The target was a TIGR02453 family protein from Flavobacteriaceae. Its site combined the N-terminal segment, a short strand with its adjoining loop, and the faces of neighboring helices.

Target sequence: MAGGFFEPNKEDLFRIRKEFEIDASEIRKILNEKEFKKTFGNLLQTNAVKSAPKGFDKDHENIDLIKLKSFVVKRSYTNEEVLSEDFAETLVQHYKQLRLFFDYMSSVLTTDLNGVSLLDDL

Starting minibinder, 65 residues: SVRIVLKDKNGYIVSAEVEDNDFVFTITMDPDLIRKYGINDEAAASLLKQISKELKKAFRALLNQ

Predicted starting complex, target first:
Amino acid sequence: MAGGFFEPNKEDLFRIRKEFEIDASEIRKILNEKEFKKTFGNLLQTNAVKSAPKGFDKDHENIDLIKLKSFVVKRSYTNEEVLSEDFAETLVQHYKQLRLFFDYMSSVLTTDLNGVSLLDDL
Amino acid sequence: SVRIVLKDKNGYIVSAEVEDNDFVFTITMDPDLIRKYGINDEAAASLLKQISKELKKAFRALLNQ
């Protein structure tokens, strides 16, 4: 199962990067949670700038996160797993693990840098 | 390679594809539709169950060659 934010737009990407510049502790806690890491491993590193995005410090402690252009985790399944009788439930269980990651990223994208909701004008 | 894509009205998109003899199931959410309707875990589970059945059906067809 793969999930996350494959191609955030320019404004969303900047908001995500600023969040990681200021405080990455919560995303690191989610990604390093025992069952999450066992299921999904690490964030995919395949879509990143080589050094630092414009306006960010290449030597920042969170540069490993800041340089990403996408924020995706992935788990592959074998033929045997797919054909198992409980595979559909396995997918649903892995989706539920992924929800913590989705909820964090959605929260970042629905608030400003002061944590004020962008959705109240509805 | 095989690719199956399912979409629903709640902004979920689920796909299954083969990658290096392994299967990858992708789920994405449209942030605007999630903001409007909220997260619907039953809809996501239903799409995941549906794509699992479609993939098993495709496998059984290939095995009967």

The binder's third strand made backbone hydrogen bonds with target Ala2 and Tyr77. Its second helix lay along the target from Asn79 to Arg99, and its first reached target Leu109. All structures and binding effects described here were computed, and experiments might show otherwise.

Round 1 combined F23W and A45I for a predicted gain, and the variant became the running best. On the binder's third strand, Trp23 kept the backbone bond to target Tyr77 and added a hydrogen bond to Asn79. On its second helix, Ile45 reached target Tyr95 as well as Val92, which alanine had already touched. Either the new bond or the wider nonpolar contact could have helped.

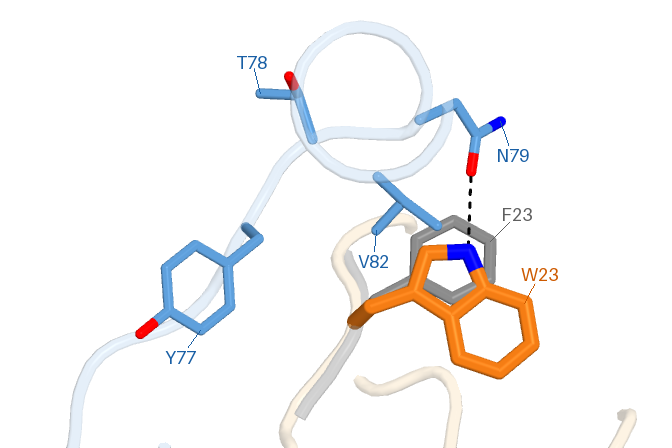
F23W beside target Tyr77, Thr78, Asn79 and Val82, with the old side chain gray, the new one orange and target residues blue. Only one of the repeated predictions is pictured each time, with dashes for its possible hydrogen bonds; the text follows the consensus of the predictions, so the two can differ.

With E19L and F59V in round 2, predicted affinity was essentially unchanged, and neither was kept. Leucine removed the salt bridge between the binder's second strand and target Lys74, while Val59, on the second helix, met target Asn79, Val82 and Leu83 as phenylalanine had. The salt bridge appeared dispensable.

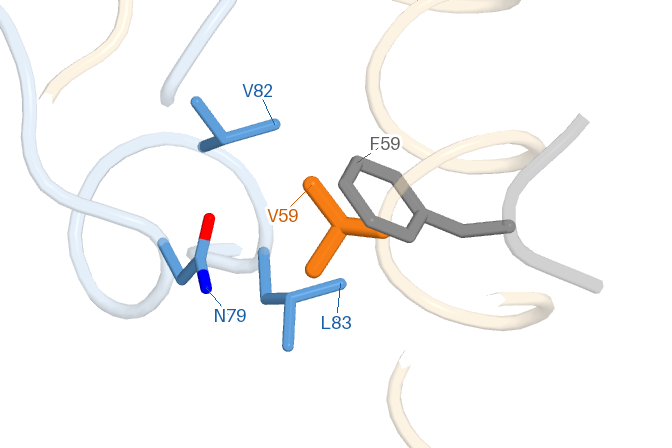
F59V near target Asn79, Val82 and Leu83.

Round 3 placed G38K in a binder loop, and predicted affinity fell. Neither residue had a lasting contact with the target, but binder Met29 lost target Phe102 and binder Arg35 lost target Thr110. Glycine allows backbone angles that lysine disfavors, so the loop may have been strained. Gly38 stayed.

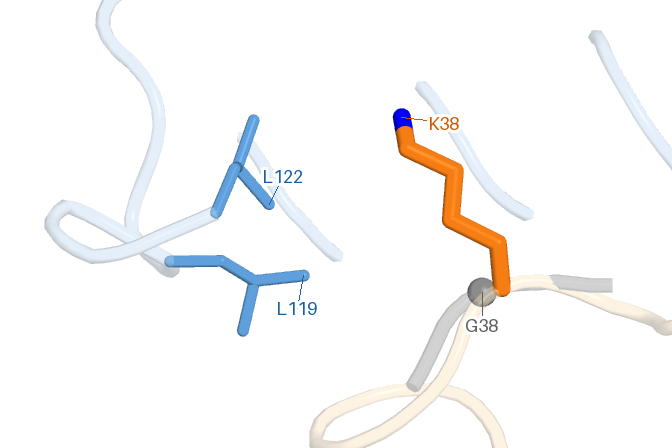
G38K with target Leu119 and Leu122.

E19Y and L48N, in round 4, brought a large predicted loss and were discarded. The complex could not be modelled reliably, leaving the new contacts unknown. Binder Leu48 had rested against target Met1 and Tyr95 from the middle of the second helix. Burying a polar amide there was a plausible cause, although the tyrosine's share could not be separated.

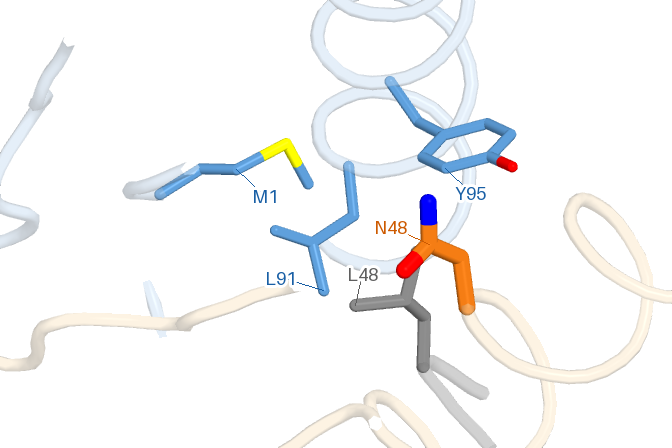
L48N with target Met1, Leu91 and Tyr95.

In round 5, F25V with T28D outperformed the running best in silico and replaced it. Both lay on the third strand. Val25 kept the backbone bond to target Ala2 and contact with Tyr77 and Leu91, but gave up Val82 and Phe87. Asp28 made no stable contact where threonine had grazed target Phe6. Binder Trp23 now lay against target Tyr77, and binder Leu48 against target Leu91, suggesting that a smaller residue at 25 let its neighbors settle closer.

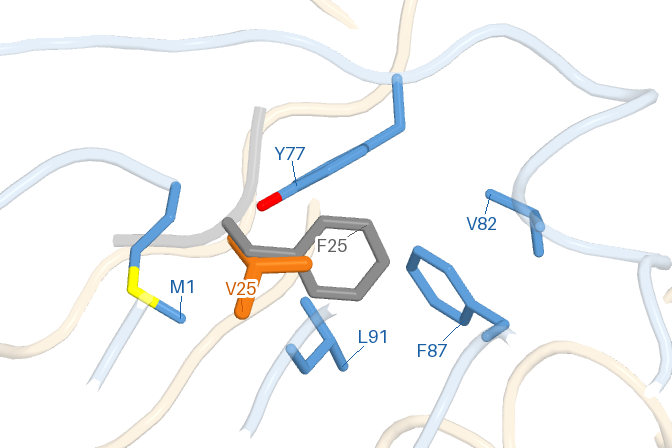
F25V among target Met1, Tyr77, Val82, Phe87 and Leu91.

Round 6 paired W23A with V25L; predicted affinity decreased, and the pair was dropped. Binder Ala23 retained its backbone bond but lost tryptophan's side-chain contacts with target Tyr77, Asn79 and Val82. Binder Leu25 had the same partners as valine, so the uncovered nonpolar surface beside position 23 seemed the likelier cause.

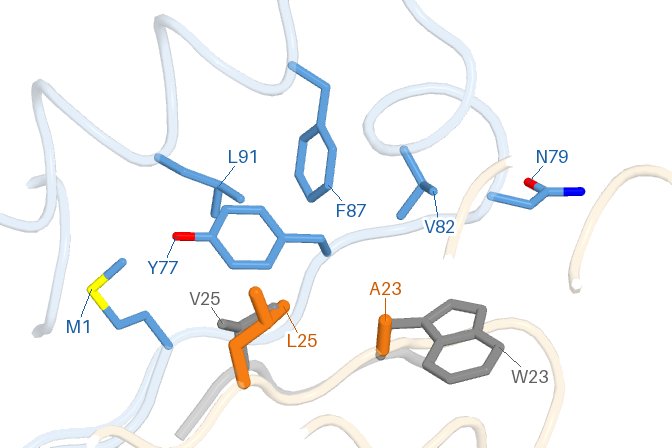
W23A and V25L near target Tyr77, Asn79, Val82 and Leu91.

V25F and N40Y followed in round 7, giving a predicted loss that left the running best in place. Binder Phe25 regained target Val82 and Phe87, while binder Trp23 and Leu48 lost the packing they had acquired in round 5. In the binder loop, Tyr40 lacked even asparagine's faint contact with target Tyr95. The result again fitted crowding at 25, though that mutation was not isolated.

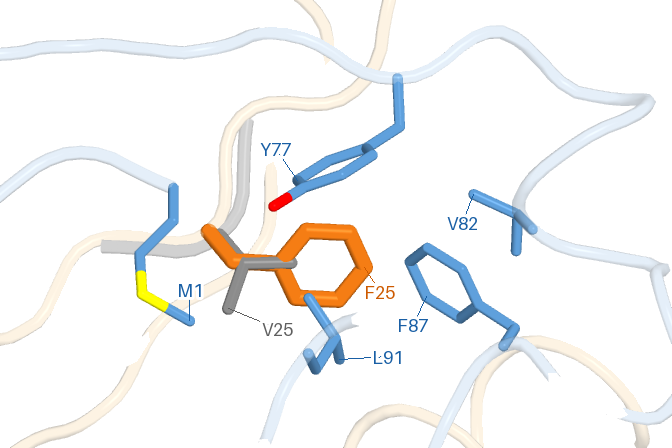
V25F among target Met1, Tyr77, Val82, Phe87 and Leu91.

Round 8 made W23V alone, and predicted affinity rose, giving a new running best. Valine gave up the hydrogen bond to target Asn79 but still covered Tyr77 and Val82. In the adjacent binder loop, Asp20 and Asn21 formed their own bonds to target Asn79, although binder Glu19 lost its salt bridge. A compact, β-branched side chain probably suited the strand and left room for the loop to approach.

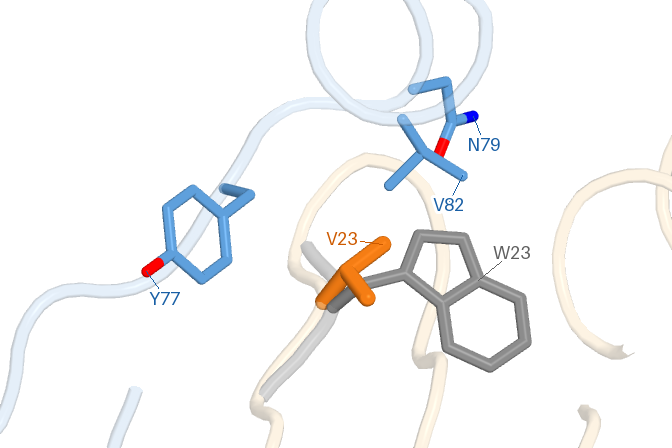
W23V beside target Tyr77, Asn79 and Val82.

N21D and F59L left predicted affinity about level in round 9 and were not retained. Binder Asp21, similar in shape to asparagine, still touched target Thr78 and bonded to the backbone of Asn79. Binder Leu59 kept phenylalanine's partners, suggesting again that an aromatic ring was unnecessary there.

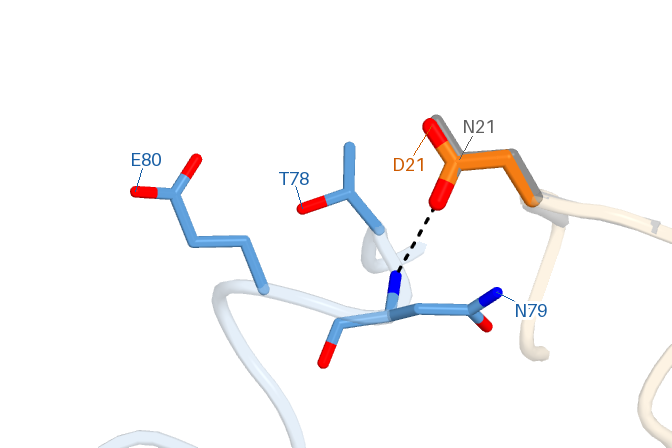
N21D near target Thr78, Asn79 and Glu80.

The round 10 variant, N21S with P31L, underperformed in silico and was set aside. The shorter Ser21 only brushed the target, and the binder loop lost its hydrogen bonds to target Asn79. On the binder's first helix, Leu31 kept target Leu109 but lost proline's contact with Phe5. Either change could have been responsible.

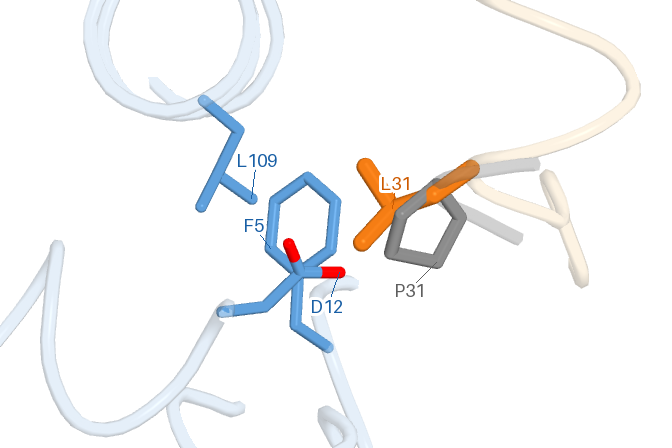
P31L with target Phe5, Asp12 and Leu109.

In round 11, D28N made no appreciable difference to predicted affinity, so aspartate remained. Acid and amide both lay against target Phe6, which suggested that the charge at this binder position mattered little.

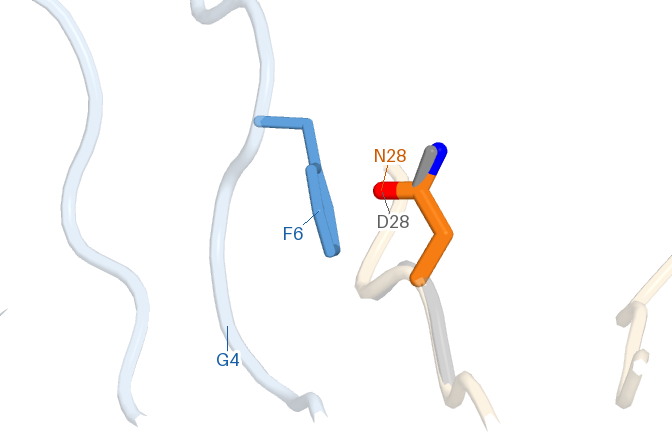
D28N beside target Gly4 and Phe6.

Round 12 introduced T26I and A44I. Predicted affinity increased, and both were carried forward. Ile26 on the binder strand still met target Phe6, and Ile44 on the second helix still met target Tyr95, each now offering more hydrocarbon to an aromatic ring. Nearby, binder Val24 gained target Ala2, binder Val25 regained target Tyr77, and binder Asp28 bonded to the backbone of target Phe6. Better burial of the rings was a reasonable explanation, though neither mutation could be credited alone.

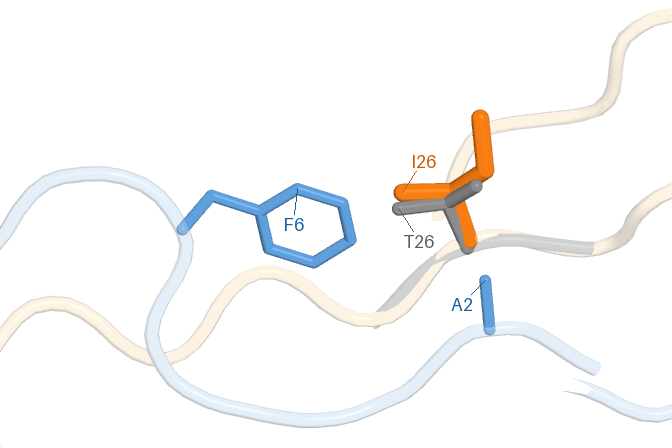
T26I beside target Ala2 and Phe6.

When round 13 combined N21L and P31D, predicted affinity fell and the running best stood. Binder Leu21 lost target Thr78 but still bonded to Asn79 through its backbone. Binder Asp31 gave up proline's contacts with target Phe5 and Leu109 and sat close to target Asp12. Like-charge repulsion in place of nonpolar packing probably contributed.

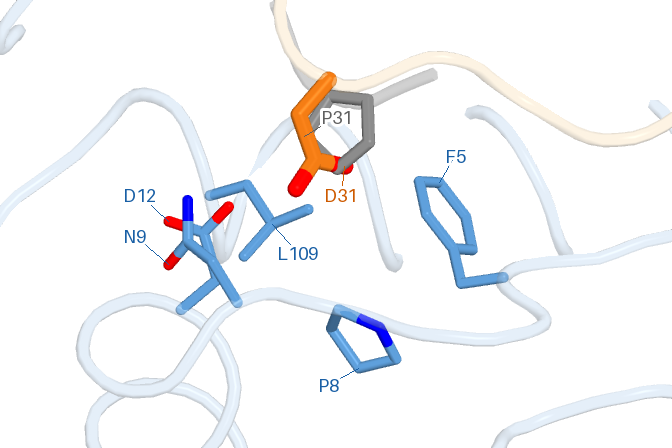
P31D near target Phe5, Asp12 and Leu109.

N21Q and D28W produced a predicted loss in round 14, and neither was adopted. Binder Gln21, a methylene longer than asparagine, only skimmed the target and lost the bond to its Asn79 backbone. Binder Trp28 remained against target Phe6 but no longer bonded to its backbone. A poorer loop fit or the bulk of the indole could have accounted for the result.

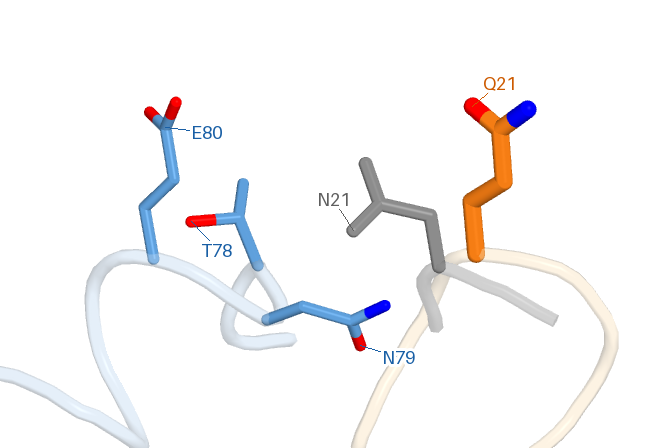
N21Q near target Thr78, Asn79 and Glu80.

Round 15 tried V23I and V24I, with predicted affinity holding steady; the valines were kept. Binder Ile23 extended its reach to target Thr78 and Asn79, while binder Ile24 met target Ala2 and Lys74 as before. The strand apparently tolerated slightly larger branched residues without profiting from them.

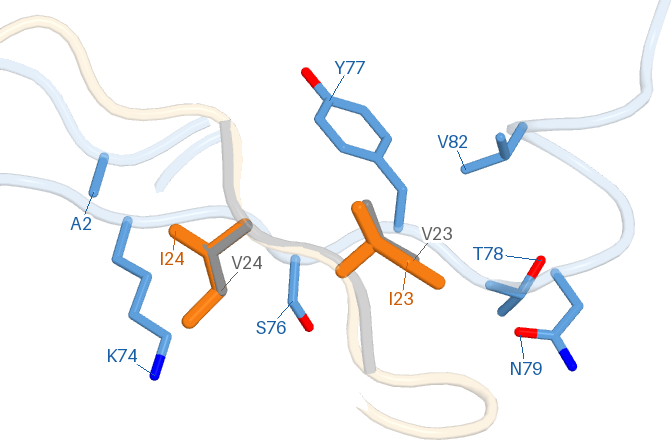
V23I and V24I with target Ala2, Lys74, Tyr77, Thr78, Asn79 and Val82.

I26V with D28P, in round 16, roughly matched the running best in silico and did not replace it. Both binder residues still touched target Phe6, although proline made no hydrogen bond to its backbone. That bond therefore seemed optional, and a less likely explanation for round 14.

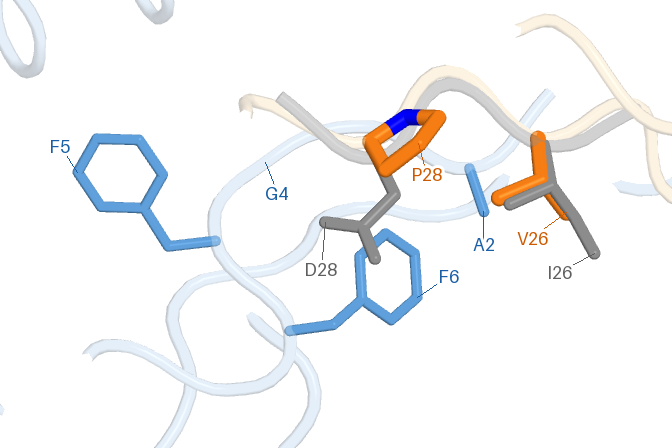
I26V and D28P along target Ala2, Gly4, Phe5 and Phe6.

Round 17 made F59Y, for neither a predicted gain nor a loss, and phenylalanine stayed. Tyrosine preserved the packing against target Asn79, Val82 and Leu83 and added a hydrogen bond to Asn79. The new bond may merely have replaced one with water.

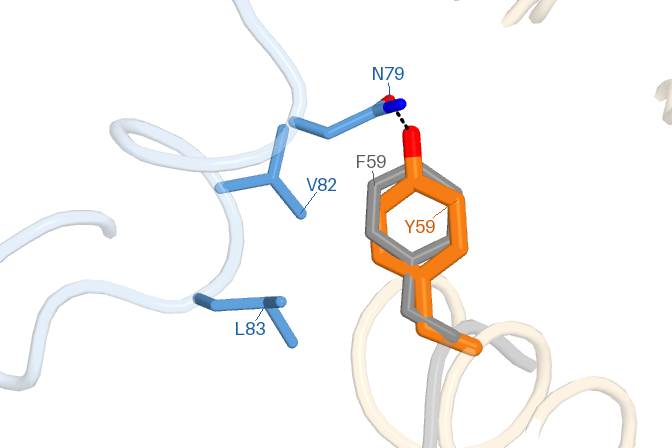
F59Y near target Asn79, Val82 and Leu83.

In round 18, I34V and R35F on the binder's first helix decreased predicted affinity and were rejected. The shorter Val34 kept target Ser106 but lost Phe5. Phe35 lay against target Leu118 and Leu119, yet could reproduce neither arginine's salt bridge with target Asp12 nor its bond to the Leu109 backbone. The added nonpolar contact apparently did not offset these losses.

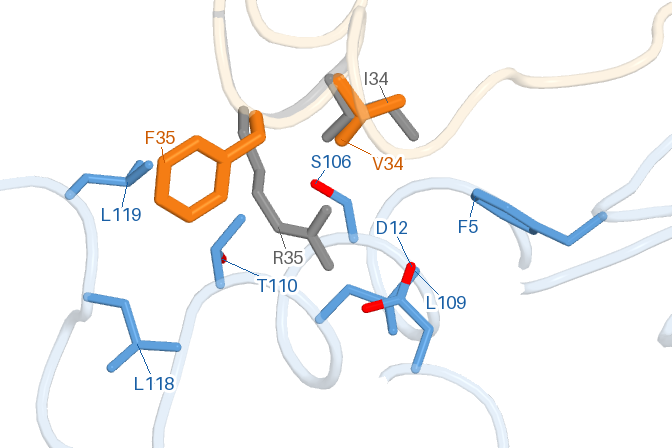
I34V and R35F among target Phe5, Asp12, Ser106, Leu109, Leu118 and Leu119.

L55I, in round 19, left predicted affinity much as it was and was not kept. On the binder's second helix, Ile55 touched target Val82 in addition to Phe87, while binder Lys56 lost its bonds to the backbone of target Val82 and Leu83. These changes may have cancelled out.

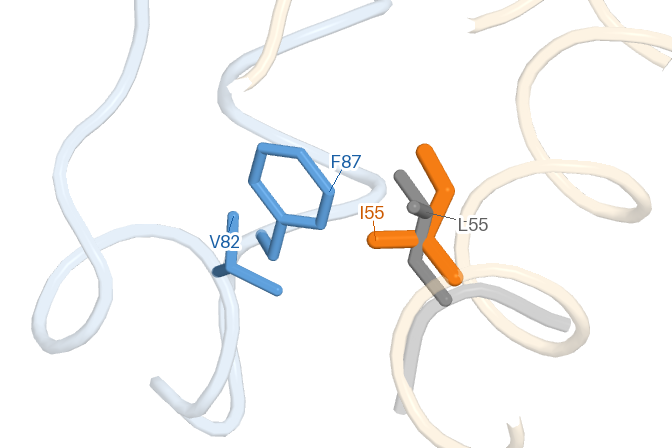
L55I beside target Val82 and Phe87.

The best design overall was the round 12 variant, which carried F23V, F25V, T26I, T28D, A44I and A45I and showed a large predicted gain over the start.

Its sequence: SVRIVLKDKNGYIVSAEVEDNDVVVIIDMDPDLIRKYGINDEAIISLLKQISKELKKAFRALLNQ

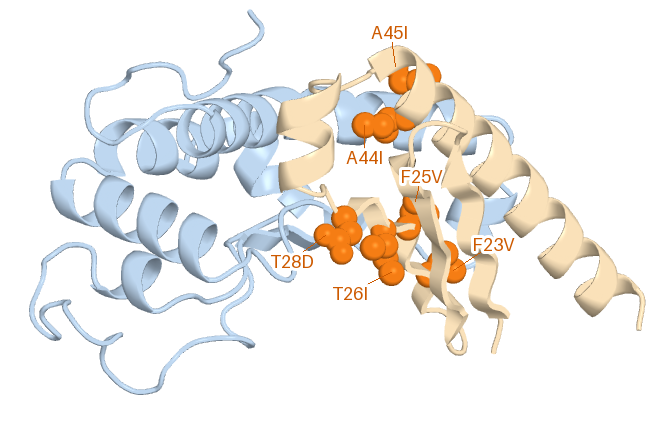
The whole final complex, with the target pale blue, the binder pale orange and side chains that differ from the start as orange spheres.

The predictions favored a binder strand bonded through its backbone to target Ala2, Gly4 and Tyr77, with β-branched nonpolar side chains at binder positions 23 to 27. The clearest evidence was for valine over tryptophan at 23. Variants with alanine there, or with leucine or phenylalanine replacing Val25, underperformed in silico, though each carried a second mutation. In the preceding binder loop, asparagine or aspartate at 21 suited the backbone of target Asn79, whereas serine, leucine and glutamine each appeared in a pair with a predicted loss.

On the second helix, the predictions favored binder Ile44, Ile45 and Leu48 around target Tyr95. Binder Asp41, never varied, bonded to that tyrosine and paired with target Arg99, while binder positions 55 and 59 tolerated other largely nonpolar residues. In and after the first helix, the favored binder set was Pro31 and Ile34 against target Phe5, Arg35 opposite target Asp12, and Gly38 in the loop. The computed results argued against a polar residue at binder position 48, an acid near target Asp12, and added bulk where a compact side chain already covered the surface.